# Redesigning a minibinder for a collagen-like protein

The target is a collagen-like protein from *Clostridium sporogenes*.

Target sequence: MICIPTCGRCTCPCGVTGPTGPQGITGPTGPQGVTGPTGPQGITGPTGPLVTANNARITNAAIQTVDTGDPVSLSTNNVINGTAISHTPGTPFIILEPDQTYYASYEAASNLGNAGQGSVILQFNLNGSLVGGTQSEFSNLQSLNLPASSRFSLSSAAVFNTPGGAPSVLTLSNASGHPITVEGANVNIIKLE

Starting binder, the first parent sequence: QEEDYIRLMREMLKSYKRLRDKNASNSPAIEEIREDFAEVFRALARRNGLDEEAEALLRELLQ

Computed backbone of the complex, before any changes:
Amino acid sequence: MICIPTCGRCTCPCGVTGPTGPQGITGPTGPQGVTGPTGPQGITGPTGPLVTANNARITNAAIQTVDTGDPVSLSTNNVINGTAISHTPGTPFIILEPDQTYYASYEAASNLGNAGQGSVILQFNLNGSLVGGTQSEFSNLQSLNLPASSRFSLSSAAVFNTPGGAPSVLTLSNASGHPITVEGANVNIIKLE
Amino acid sequence: QEEDYIRLMREMLKSYKRLRDKNASNSPAIEEIREDFAEVFRALARRNGLDEEAEALLRELLQ
Repeated sequence: MICIPTCGRCTCPCGVTGPTGPQGITGPTGPQGVTGPTGPQGITGPTGPLVTANNARITNAAIQTVDTGDPVSLSTNNVINGTAISHTPGTPFIILEPDQTYYASYEAASNLGNAGQGSVILQFNLNGSLVGGTQSEFSNLQSLNLPASSRFSLSSAAVFNTPGGAPSVLTLSNASGHPITVEGANVNIIKLE
Repeated sequence: QEEDYIRLMREMLKSYKRLRDKNASNSPAIEEIREDFAEVFRALARRNGLDEEAEALLRELLQ
């Protein structure tokens, strides 16, 4: 028994408690601004987390053919800061820490590949399911009669939570219903909280 | 319409095998990728209930 059979069907975000900031900066020594008769238990009041300390830009400048339901491959880790976002170049899978909040955006140029007519649809999937609101679409209908090689810039973004207990996988996926061509995929991710 | 998480697990396993085969004797880097993927596989399987195919995919990753 399984929840969402079709790729990109899940609109359910993870309902998670707010994230704990990573240990990116050594906390201050001693109570920094709190001094009183009842001192805090041990060293307290770390420096506030650097909200944007974990971020990434992950791209693929090349042209690729992506079957429907399949994720876009990403060849280059242009930026990876921190450990909350990881990616192995050449794979489409971006690994995100559990119980965190992320902002992610994508941009890519796409065309219909061999279809010639119809829609080009990209979306973010988290753990195989659609991140609601991240579908971006262009339709080349007969009335537009654009050349088959026409390229459409598609983009979207979302803030979302990752479920607890284990890492999540973020992908940029083709939801067009047919193969498409993708060029210049550009994914940005910032951990919030 | 196959379960979305099973499809994701298959794609991850396929990608791991390509990386492993292209990078013979890259044990530390490939092992790190395998460990990361295994943690995700366990999470996906647990969240969606145990499934015979999901267990087989995890077993294949870990071999």

Every structure and binding outcome here is a computed prediction, not a measurement.

## D4R + L19V

Problem: Does D4R + L19V reduce how well the binder holds onto the target?

Solution: Yes, the predicted hold is reduced, so the parent sequence stays. In the binder's first helix, Asp4 rests against target Gly128, which arginine only grazes. Val19 meets target Thr88 more fully than leucine does, but binder Arg7, Leu8 and Ala43 all lose contacts. Either change could be responsible.

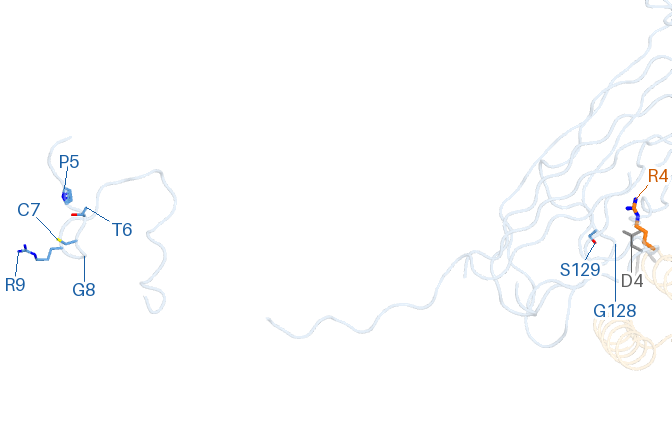
D4R, with the old side chain gray, the new one orange and target residues, including Gly128 and Ser129, blue. Dashes in these pictures mark polar contacts in a single prediction; some don't hold up in repeat predictions, and the text doesn't count them.

## D4W + N48Y

Problem: If we make D4W + N48Y, do we lose affinity?

Solution: Yes, predicted affinity falls sharply, and both changes are dropped. Large aromatics replace binder Asp4, beside target Gly128, and binder Asn48, a loop residue with no lasting target contact. The variant cannot be placed reliably on the target, so contacts offer no explanation.

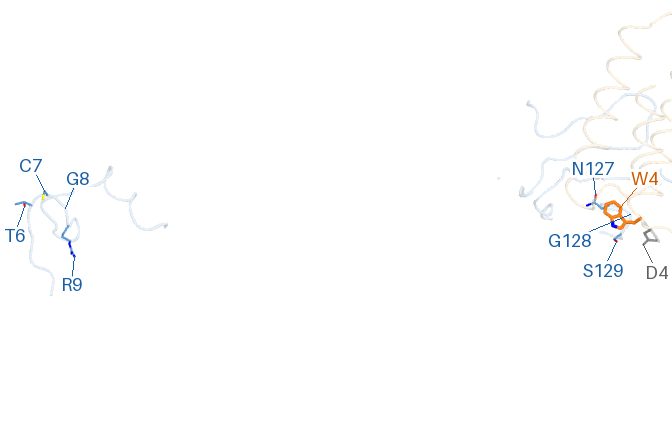
D4W with target residues including Asn127, Gly128 and Ser129.

## I33L

Problem: Does the I33L variant retain less affinity than the parent sequence?

Solution: No, it is predicted to hold more, and the change is kept. In the binder's second helix, both isoleucine and leucine lie against target Thr88. Leucine branches farther from the backbone and generally suits helices better, which may explain the gain.

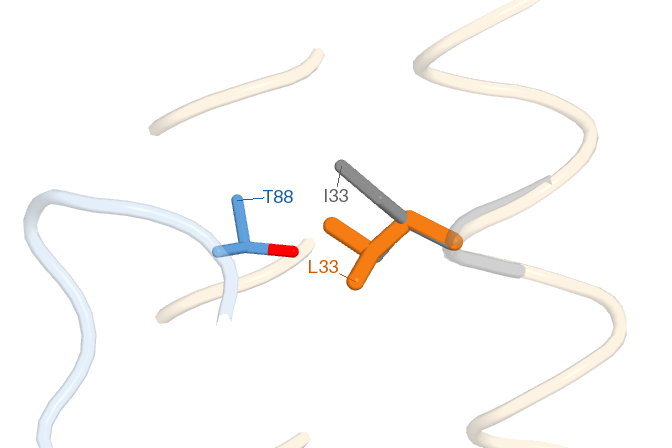
I33L with target Thr88.

## Y5N + R7G

Problem: If the Y5N + R7G variant were made, would it lose grip on the target?

Solution: Yes, its modelled grip would loosen greatly, so it is set aside. Binder Arg7 hydrogen-bonds to the backbone of target Thr68 and Gly69 and forms a salt bridge with target Asp70. Glycine gives all this up and may destabilize the first helix. That seems the likelier cause, since binder position 5 only brushes target Asn127 either way.

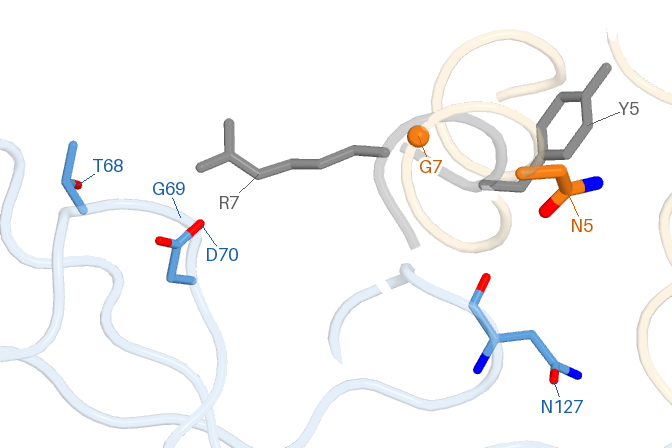
Y5N + R7G with target Thr68, Gly69, Asp70 and Asn127.

## R7L + L8D

Problem: Is R7L + L8D bad news for binding?

Solution: Yes, the prediction is very bad news, and the parent sequence stands. No trustworthy bound arrangement emerges. Leucine cannot reproduce binder Arg7's salt bridge, while aspartate puts a charge where binder Leu8 nestles among target Phe93, Asn127 and Val169. Both plausibly hurt.

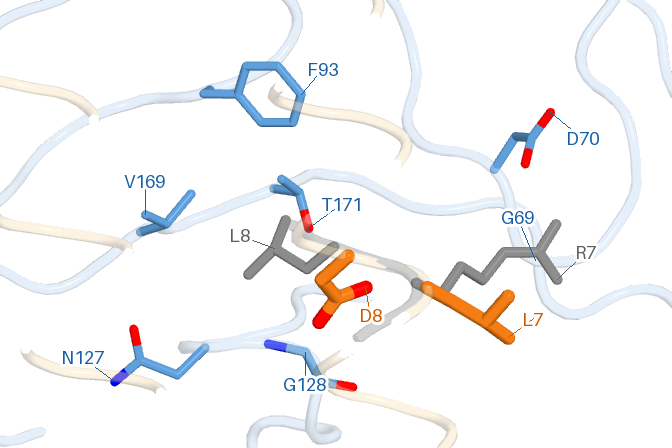
R7L + L8D laid onto the earlier design's pose, with target residues including Asp70, Phe93 and Val169.

## D4G

Problem: Is the D4G variant better, worse or the same as the parent sequence for binding?

Solution: Better, by prediction, so D4G joins I33L. Glycine only skims target Gly128, where aspartate sits snugly. Less contact does not explain a gain, but this spot may prefer no side chain, which would also fit the earlier arginine and tryptophan variants.

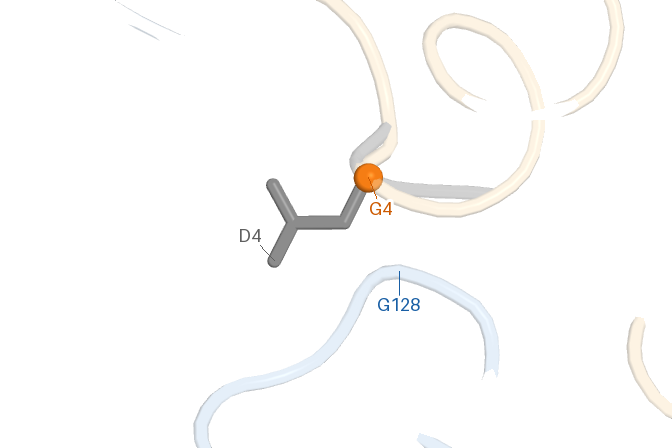
D4G with target Gly128, the old binder laid onto the new pose.

## Y5S + R7Y

Problem: Does Y5S + R7Y weaken the binder's hold?

Solution: Yes, the computed hold weakens, and neither change stays. Binder position 5 remains marginal. Tyrosine at position 7 hydrogen-bonds to target Asp70 and the Gly69 backbone, but it lacks arginine's positive charge. The missing salt bridge may outweigh those bonds.

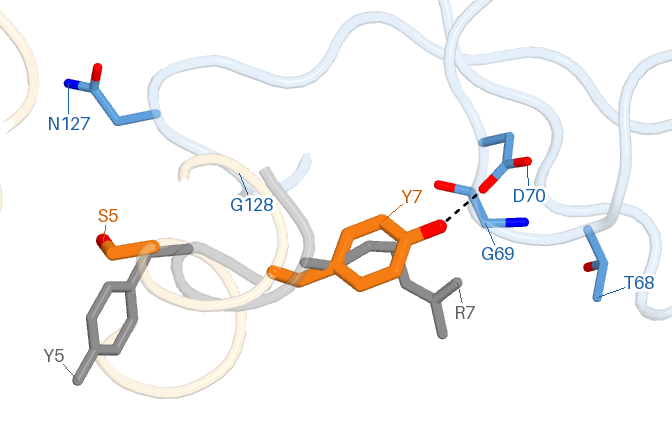
Y5S + R7Y with target residues including Gly69, Asp70 and Asn127.

## E3D + R47Y

Problem: If we make E3D + R47Y, does affinity fall?

Solution: Yes, predicted affinity falls steeply, and the variant is discarded. Binder position 3, in a loop, has no stable target contact before or after. In the second helix, Arg47 leans on target Pro163 and hydrogen-bonds to the backbone of target Gly164 and Ala166. Tyrosine keeps only the proline contact, and the binder shifts, suggesting those bonds anchor it.

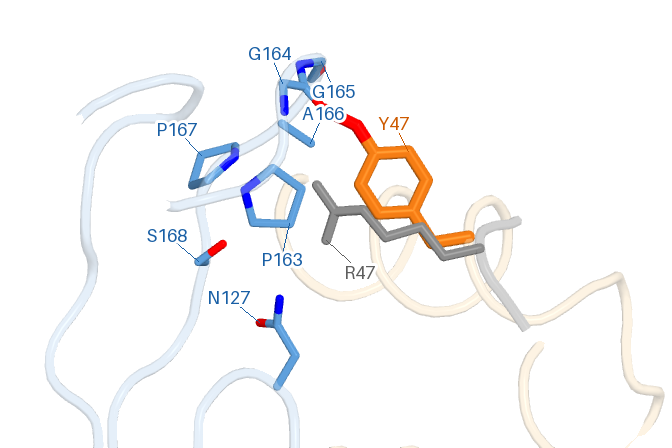
R47Y with target residues including Pro163, Gly164 and Ala166.

## E3D + R47P

Problem: Does the E3D + R47P variant retain less affinity than the parent sequence?

Solution: Yes, it is expected to retain far less, so it also goes. Binder Asp3 again sits outside the interface, Pro47 loses all of arginine's target contacts, and the binder moves. Proline may distort the helix too, although a cost from E3D cannot be excluded.

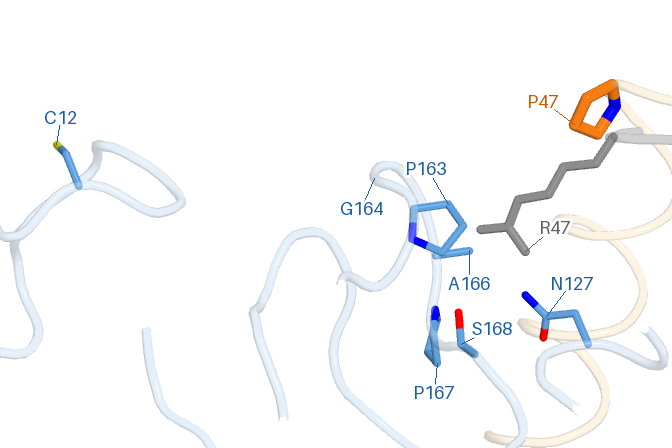
R47P with target residues including Pro163, Gly164 and Ala166.

## N48M

Problem: Would the N48M variant lose grip on the target?

Solution: Yes, its predicted grip would loosen, so binder Asn48 stays. Neither side chain steadily engages the target from this loop, and binder Tyr5 even gains contact with target Asn127. The contacts leave this loss unexplained.

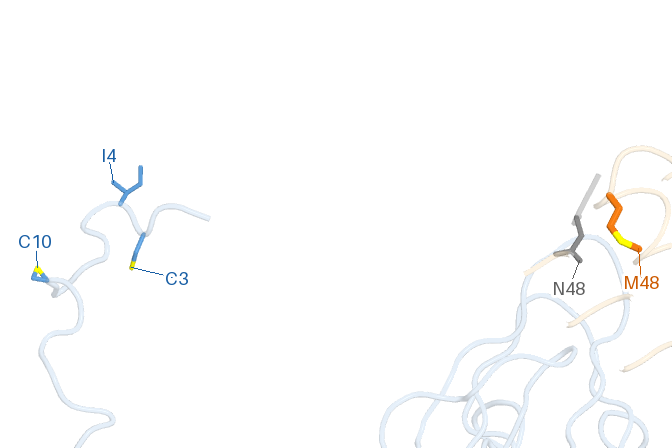
N48M with target Cys3, Ile4 and Cys10.

## E3A + E11Q

Problem: Is E3A + E11Q bad news for binding?

Solution: No, the prediction is good news, and both changes enter the parent sequence. In the binder's first helix, Glu11 holds a negative charge near target Asp70, also negative. Neutral glutamine still sits against target Pro71 and Phe93 and now hydrogen-bonds to Asp70 and the Gly69 backbone. Binder Arg7 also regains its bonds to the target backbone. Trading repulsion for hydrogen bonds probably helps, though E3A, outside the interface, may contribute.

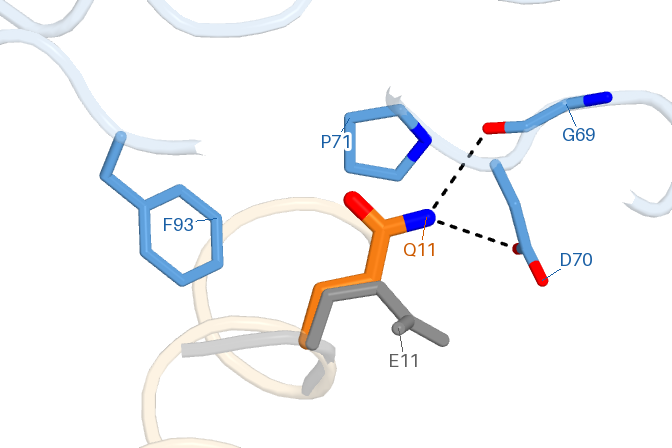
E11Q with target Gly69, Asp70, Pro71 and Phe93.

## M12Q

Problem: Does the M12Q variant bind better, worse or the same as the parent sequence?

Solution: Far worse, as modelled, so methionine stays. From the binder's first helix, Met12 reaches target Phe93 and Val169, while glutamine keeps only Phe93. A polar amide seems poorly suited to this greasy patch.

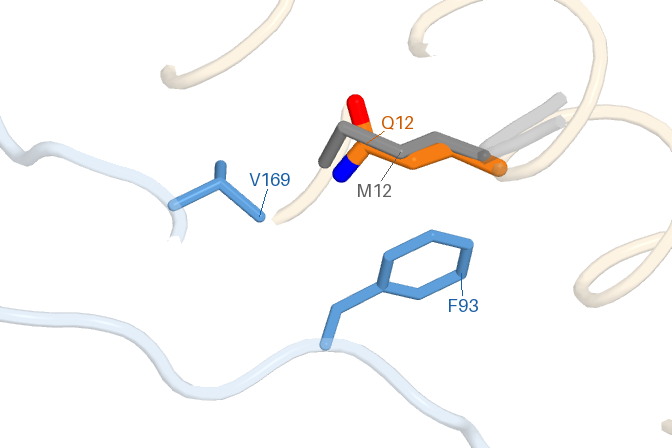
M12Q with target Phe93 and Val169.

## Y5W

Problem: Does Y5W reduce how well the binder holds on?

Solution: No, the predicted hold is about the same, and the parent sequence keeps Tyr5. Both rings merely graze target Asn127 and Gly128, so the larger one apparently adds little.

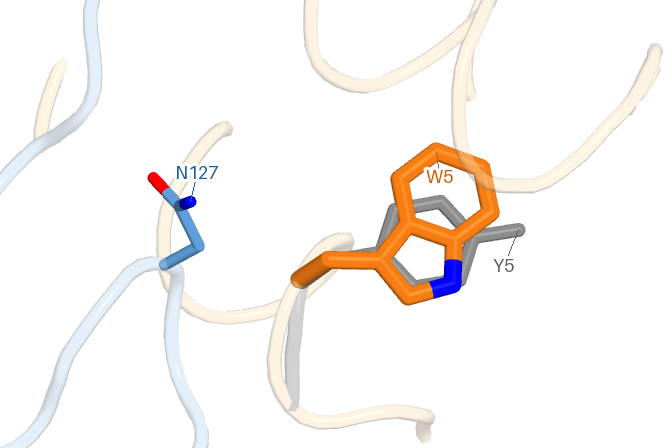
Y5W with target Asn127.

## F37Y + L44F

Problem: If we make F37Y + L44F, do we lose affinity?

Solution: No, we gain predicted affinity, and both changes carry forward. These second-helix positions keep their partners: 37 meets target Phe93, and 44 meets target Asn127. The added hydroxyl or the new ring may improve the fit, but the contacts do not show which.

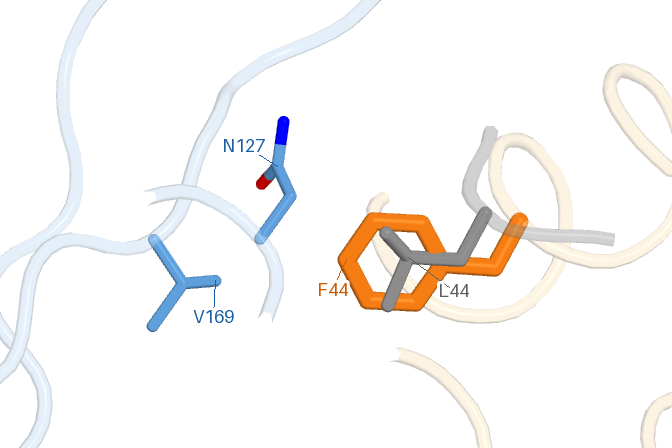
L44F with target Asn127 and Val169.

## A43V

Problem: Does the A43V variant retain less affinity than the parent sequence?

Solution: Yes, it is computed to retain less, so alanine stays. In the second helix, valine presses against target Ala166, which alanine hardly reaches, but binder Arg47 loses contact with target Pro163. The extra bulk may disturb this neighbor one helical turn away.

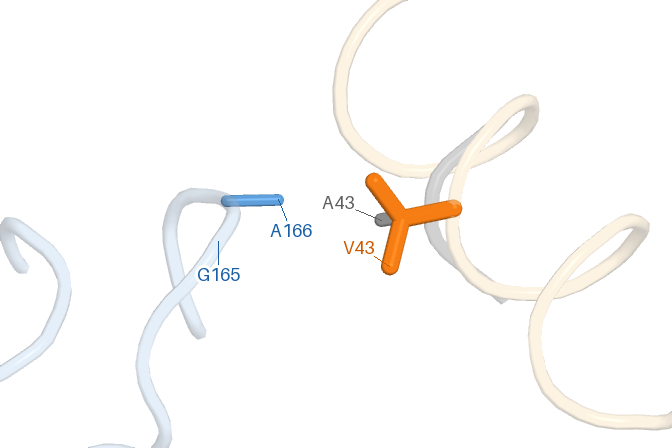
A43V with target Gly165 and Ala166.

## Y37I

Problem: If the Y37I variant were made, would it lose grip?

Solution: Yes, its predicted grip would loosen greatly, and the change is rejected. Binder Tyr37 lies against target Phe93, as phenylalanine does in earlier variants, whereas isoleucine makes no lasting target contact. An aromatic ring's reach and flat surface appear to matter here.

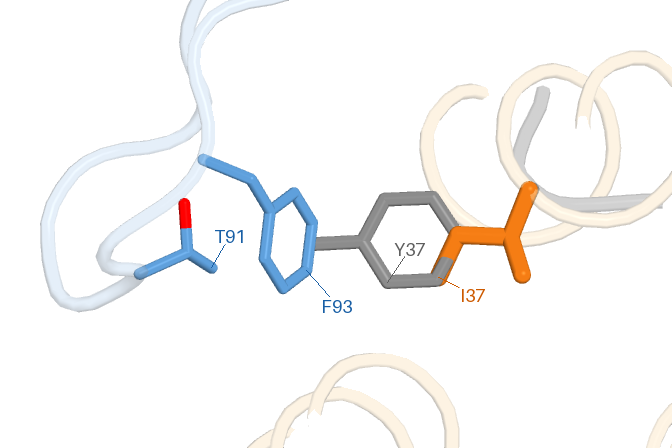
Y37I with target Thr91 and Phe93.

## The resulting design

The best design carries E3A + D4G + E11Q + I33L + F37Y + L44F. It is predicted to bind far better than the starting binder, with a confidently modelled interface.

Final sequence: QEAGYIRLMRQMLKSYKRLRDKNASNSPAIEELREDYAEVFRAFARRNGLDEEAEALLRELLQ

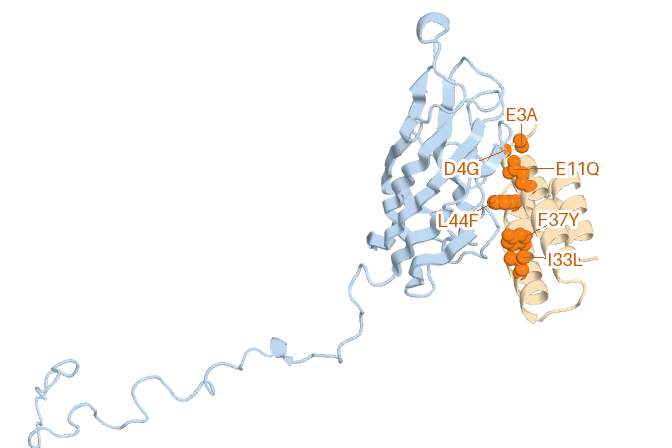
The final complex, with the target pale blue, the binder pale orange and the changed side chains as orange spheres.

## What this target wants

The predictions favor covering target Phe93 and Val169 with hydrophobic side chains: binder Leu8, Met12 and Val40, plus an aromatic ring at 37. Nearby, they favor binder Leu33 against target Thr88 and, tested only alongside Tyr37, Phe44 against target Asn127.

They also favor polar anchors. Binder Arg7 and neutral Gln11 engage target Asp70 and the neighboring backbone, while binder Arg47 bonds to the backbone of target Gly164 and Ala166.

The modelled results argue for keeping binder positions 4 and 43 small and leaving Asn48 alone. They discourage a polar residue at 12 or losing the ring at 37. Judging from paired changes, they also discourage negative charge at 8 or 11 and replacing either anchoring arginine.